The target was YbhF, a putative ATP-binding protein of an ABC transporter from Pseudomonadota, possibly represented here by a single domain. Its binding site consisted of largely hydrophobic strands bordered by helices and polar loops.

Target sequence: MVFQQTTLDLDLTVKQNLRYFARLRGMSIREADRRIDEELTNFEMRERARDKIRDLNGGHRRRVEIARALLHDPEVVLLDEPTVGLDVPSRKAIVARAHDLARERGLALLWATHLIDEILPGDDLIVLHRGRIVESGPMTEVIARHGGVSLDAAFAQLTGRGEQAGEPAGGEGEA

The starting design was a 68-residue minibinder: SEEEEEEFEERYEGVLEIVAELYERYIREEEEGEEPPLIVFIIGASPEINAILMRAVARRLERLEREQ

Modelled complex:
Amino acid sequence: MVFQQTTLDLDLTVKQNLRYFARLRGMSIREADRRIDEELTNFEMRERARDKIRDLNGGHRRRVEIARALLHDPEVVLLDEPTVGLDVPSRKAIVARAHDLARERGLALLWATHLIDEILPGDDLIVLHRGRIVESGPMTEVIARHGGVSLDAAFAQLTGRGEQAGEPAGGEGEA
Amino acid sequence: SEEEEEEFEERYEGVLEIVAELYERYIREEEEGEEPPLIVFIIGASPEINAILMRAVARRLERLEREQ
């Protein structure tokens, strides 16, 4: 089933919030606790299971929200800008973990973002710009259709901004 | 398979409605000022499920694009 963003209860702990959600989905308490431990471990939140939500920073709350979306083992999950407001290490960790989990479990994560560095090889994408679908398909094919260099370069071409790329201040190499 | 595609569309109409709501929000934000591109990407499902979902989402978005 699809996860929509819902507010966590600030006065309950991480584990209490997740148990409530799991029970609404018909999970036994024993199964819920097992799944909660597994998902909190996957998102590096296990040690905070007894913290109240109000005491978490935004990055920790976001990890709890994503873990909650995965508790009932859905086939498709929609995440709307799930890393917005997070620091770079937290964002990279969540993106990497979500990719690994989706593949391990055969579930689909439908991920809406303005941040192209969250997309990895093997992902399929649809790009909306100025009210239009300007590209769709596997990441590697999108890159190939637009010069074959990188997703950054493809996006610059699709949005009409590419001619100003490449102002390295020496030493950046081409990478 | 055909059976999985039919079941998927029926079962996941709620997903497609949310995609439509996300598109409409994006359009409103674009009309209020330039918005950076919005990317909807799909991670990690089986190749069959990914293909079905991608086609369904693309069709819904294409329809919404034509209607605006």

All structures and binding effects reported here came from prediction, not measurement.

The binder's central strand, around positions 37 to 42, made backbone hydrogen bonds with target segments L109 to T113 and D124 to L128. Its first helix lay against target V76, L78 and D80, and its second against target I126 and I133. Each round mutated the working design, the best found so far, and only improvements were carried forward.

In round 1, our model suggested that V40→S, in the binder's strand, hindered recognition of the target. Valine had touched target L110 and paired its backbone with I126, whereas serine paired with W111 and touched I119. The new partners implied that the strand had slipped, perhaps at the expense of hydrophobic burial. Binder Y26 also lost contacts with target L128 and R130.

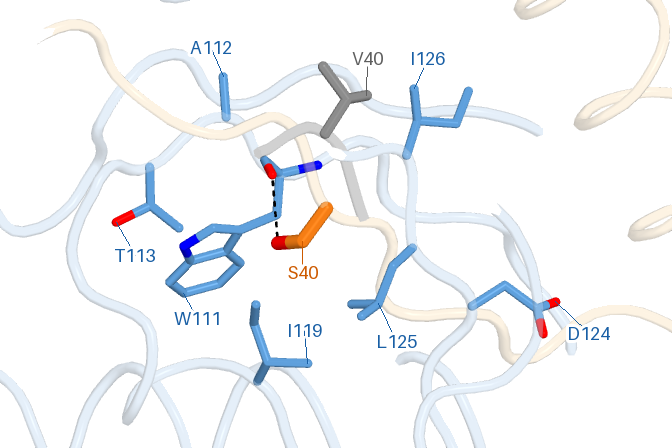
V40→S near target W111, I119 and I126, with the old side chain gray, the new one orange and target residues blue. Here and below, any dashes link polar atoms that lie close in one sampled model; the text follows the consensus of the predictions, so the two can differ.

In round 2, with P37→L at the start of the strand, the binder was predicted to match the working design. Proline had touched target H129 and T159. Leucine, which has the backbone NH that proline lacks, paired with target L128 and touched H114. Binder V40 and I43 lost contact with target L110 and W111, respectively, possibly cancelling any benefit.

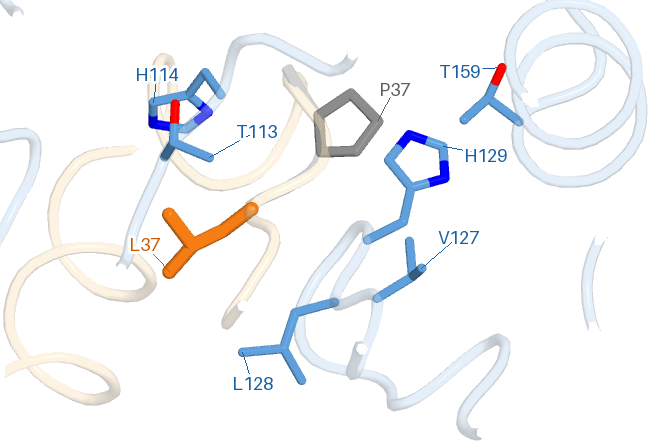
P37→L near target H114, L128, H129 and T159.

The E62→I variant of round 3 showed essentially unchanged predicted binding. Both side chains rested against target I133 from the second helix, so a more hydrophobic partner seemed to offer little there.

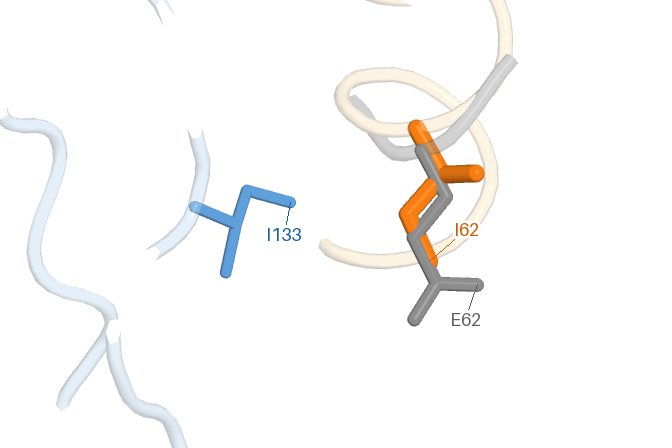
E62→I beside target I133.

Round 4 combined E35→A and I39→T, and predicted affinity was maintained. Alanine gave up the binder loop's side-chain hydrogen bond to target H114. Threonine, branched like isoleucine but smaller, preserved the strand's pairing with target T113 and its contacts with I119 and L125, while losing I116 and F155. The starting design remained in place.

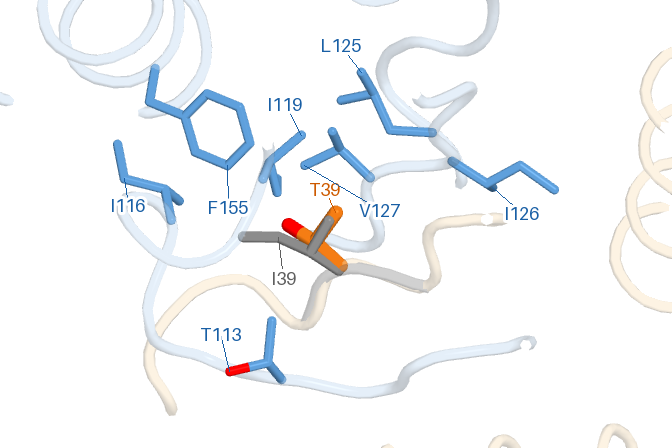
I39→T among target T113, I116, I119, L125 and F155.

In round 5, the model suggested that P37→L together with I43→S enhanced recognition, and this became the working design. L37 again paired with target L128. At the strand's far end, serine left isoleucine's place among target H99, A102, L109 and W111 and hydrogen-bonded to the backbone of G122. Because P37→L alone had been neutral, the gain apparently required I43→S, by itself or in partnership.

The strand now sat one residue out of its original register, with binder position 37 taking the backbone partner of 38, position 41 that of 42, and so on. Side chains alternate between the faces of a strand, so this shift gave them new surroundings.

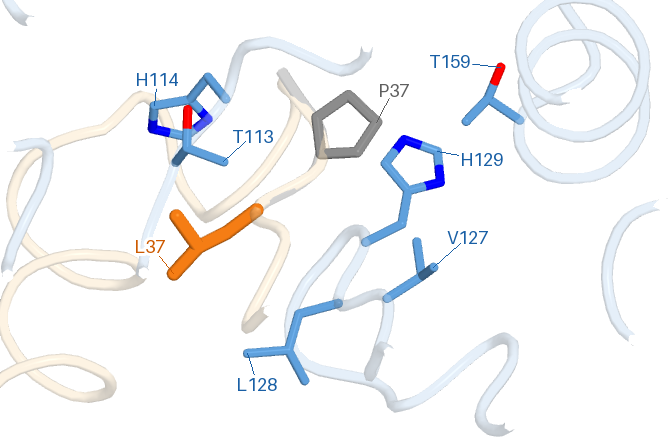
P37→L near target T113, H114 and L128.

With F41→L in place in round 6, the binder was predicted to outbind the working design, and the mutation was kept. Phenylalanine had touched target L110, D124 and I126. Leucine retained the backbone pairing with D124 and settled against A108 and L110, while binder V19 reached target L78. A smaller, more flexible hydrophobic group may have fitted this face of the strand better.

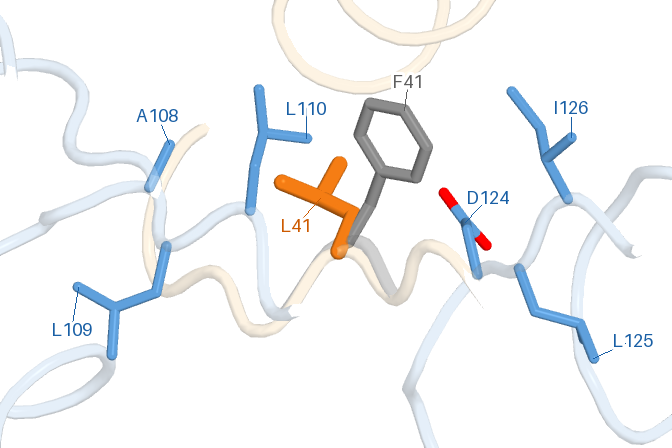
F41→L near target A108, L110, D124 and I126.

The round 7 variant, carrying L22→A and V57→A, showed reduced predicted binding. In the first helix, L22 had covered target L78, D80 and A112; in the second, V57 had covered L110 and I126. The alanines only grazed D80 and I126, respectively. Lost hydrophobic packing was the likely cause, though its division between the helices was unknown.

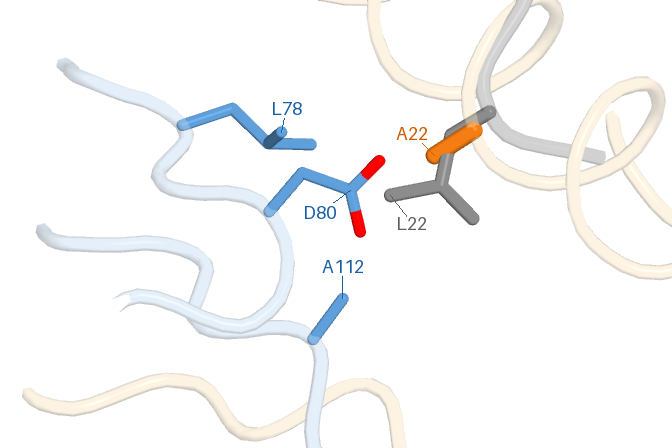
L22→A near target L78, D80 and A112.

In round 8, P36→A and S43→T flanked the strand, and predicted affinity decreased. Alanine kept proline's backbone hydrogen bond to target H114 but lost T159 and R161. Threonine retained serine's contact with target A108 and added a hydrogen bond to the L107 backbone. Losing proline's surface and rigidity could have outweighed that bond, but neither mutation was tested alone.

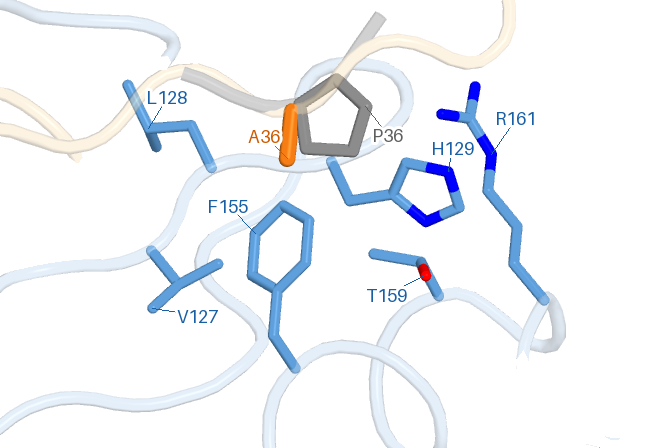
P36→A near target H129, F155, T159 and R161.

In round 9, the model suggested that I42→K with L64→A enhanced recognition, and both entered the working design. I42 had touched target H99, L109 and W111. Lysine preserved the backbone pairing with L109 and the contact with W111, adding a salt bridge to D123 and a hydrogen bond to the E118 backbone. Its long carbon chain and charged tip seemed suited to this mixed surface. Position 64, in the second helix, made no lasting target contact in either form, although an indirect contribution could not be excluded.

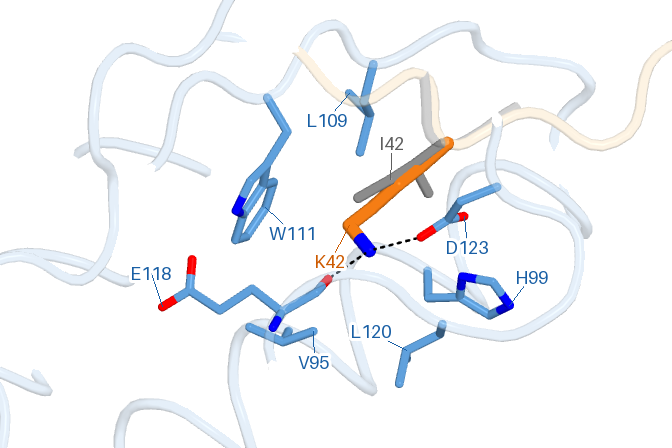
I42→K near target L109, W111, E118 and D123.

Round 10 returned to V40→S, and the binder was predicted to match the working design. Serine lost valine's side-chain contact with target W111 but kept the backbone pairing and touched I119 and D123. Unlike in round 1, it did not change backbone partners, which may explain the tolerance.

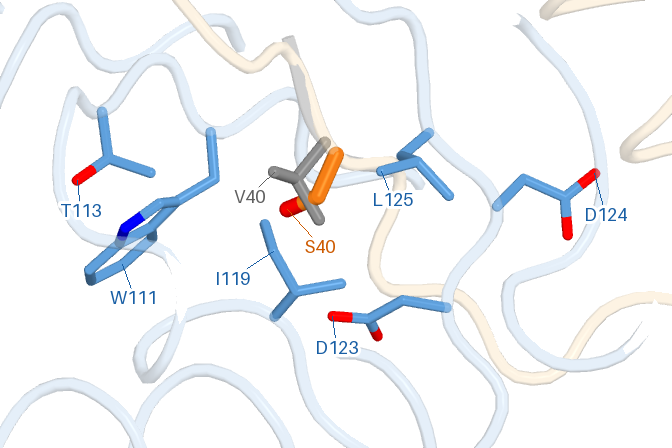
V40→S near target W111, I119 and D123.

The round 11 variant, with E6→R and N50→K, showed little change in predicted binding. Position 6, in the first helix, stayed clear of the target. In the second helix, N50 had only brushed target D124, whereas lysine formed a salt bridge with it and a hydrogen bond to the G122 backbone. Such bonds may barely repay the cost of displacing water.

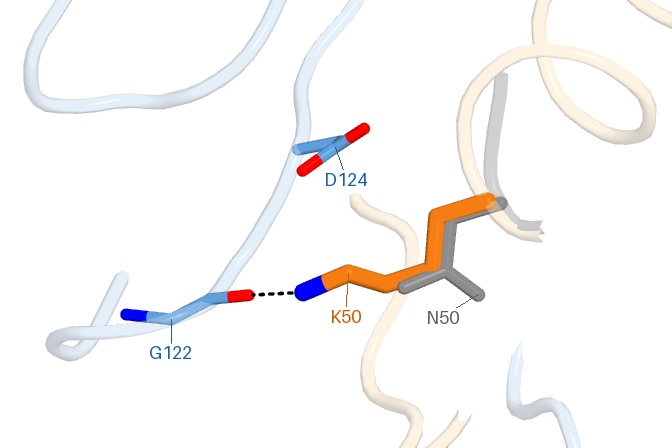
N50→K near target G122 and D124.

Round 12 paired V40→S with N50→K, and predicted affinity held steady. Serine stayed paired with target W111, but of valine's packing partners it kept only D123. Lysine again bonded to target G122, this time without the D124 salt bridge, suggesting that the bridge was not a firm anchor.

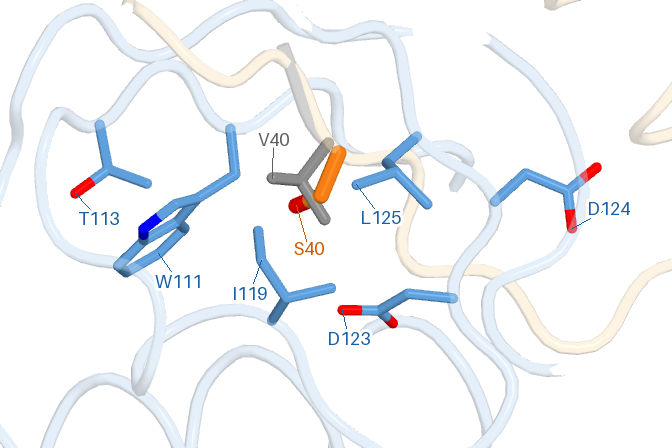
V40→S near target W111, I119 and D123.

In round 13, the model suggested that V40→S with E65→R had little effect on recognition. Serine behaved as in round 10. Near the end of the second helix, arginine replaced a salt bridge to target R132 with a close approach of like charges. The absence of a clear penalty suggested that this peripheral pairing contributed little.

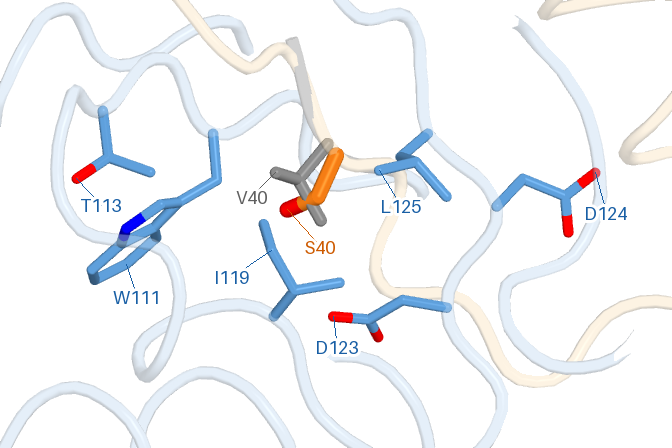
V40→S near target W111, I119 and D123.

With I18→W and V40→R in round 14, the binder was predicted to underperform the working design by a wide margin. In the first helix, I18 had touched target F3 and L78. Tryptophan spread across V2, L78, L79, D80 and L110, while binder L22 lost L78 and D80. Arginine reached target E118 and D123, the partners of binder K42. Either crowding of the helix or competition between positive side chains could have been responsible, despite the added contacts.

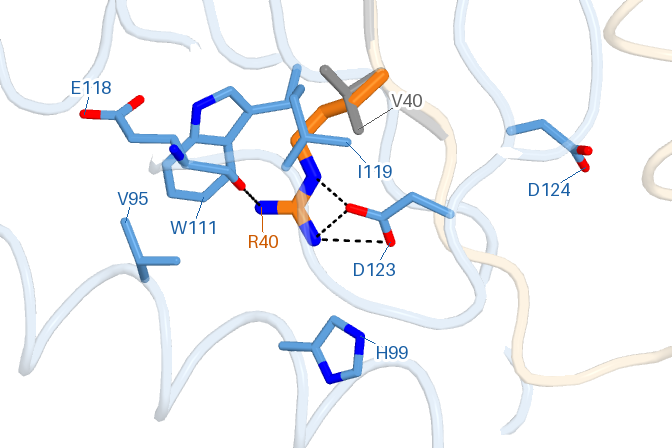
V40→R near target W111, E118, I119 and D123.

The round 15 variant, with I18→V and E62→Y, showed about the same predicted binding as the working design. Valine kept target L78 and exchanged F3 for V2, while tyrosine lost glutamate's contact with target I133. As in round 3, position 62 seemed to matter little.

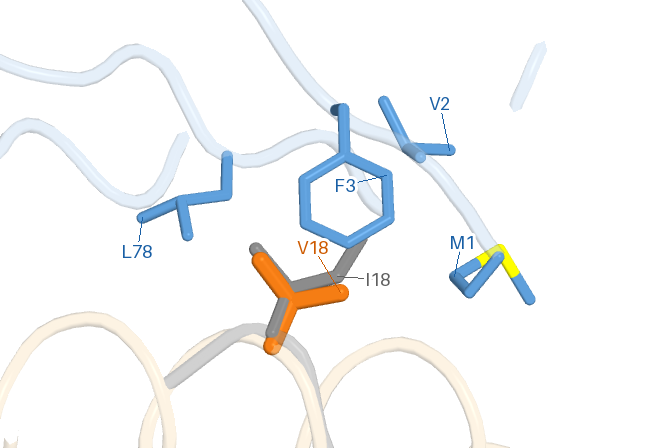
I18→V near target V2, F3 and L78.

In round 16, E34→Y and I39→A sharply decreased predicted affinity. In the binder's loop, tyrosine still touched target R130 but lost glutamate's salt bridge to it and the backbone hydrogen bond to H129. Alanine preserved the strand's pairing with target I126, so the contacts did not explain any cost there. Branched residues favor strands more than alanine does, which could also fit the earlier tolerance of threonine, but either mutation might have driven the loss.

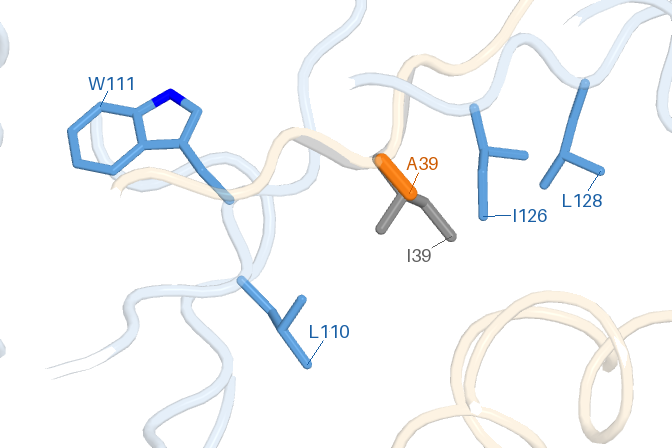
I39→A near target L110, W111, I126 and L128.

In round 17, the model suggested that S43→E hindered recognition. Serine's backbone had hydrogen-bonded to target R103, whereas glutamate lay against G122 and bonded through its backbone to D123. Bringing a larger, negative side chain near that aspartate may have been unfavorable.

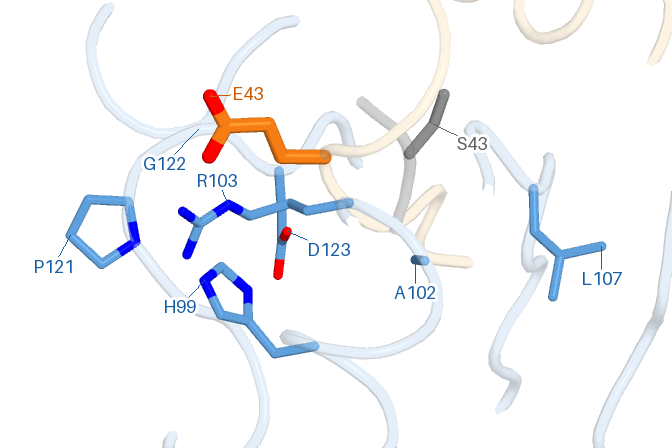
S43→E near target R103, G122 and D123.

The best design overall was that of round 9, carrying P37→L, F41→L, I42→K, I43→S and L64→A. It was predicted to bind far better than the starting design, with a confidently modelled interface.

Final sequence: SEEEEEEFEERYEGVLEIVAELYERYIREEEEGEEPLLIVLKSGASPEINAILMRAVARRLERAEREQ

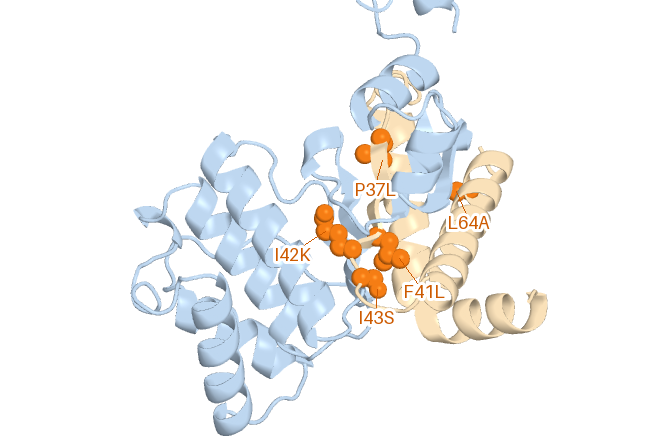
The final complex, with the target pale blue, the binder pale orange and side chains that differ from the start as orange spheres.

Taken together, the predictions favored a binder strand paired with both target segments, in the register that placed L37 against target L128 and K42 against L109. Within it they favored leucine over phenylalanine at 41, beside target A108 and L110, and serine at 43. Lysine at 42, spanning target W111 and D123, was supported together with L64→A. In this register, position 40 accepted valine or serine.

Around the strand, the favored design kept medium-sized hydrophobic residues at binder 18, 22 and 57, against target L78, L110 and I126. It also retained E34 beside target R130, P36 against H129 and F155, and a branched residue at 39, although the evidence for all these positions came from paired mutations. Changes at binder 6, 50, 62 and 65 brought no clear predicted gain. The models argued against glutamate at 43 and against four combinations: alanines at 22 and 57, alanine at 36 with threonine at 43, and above all tryptophan at 18 with arginine at 40, or tyrosine at 34 with alanine at 39.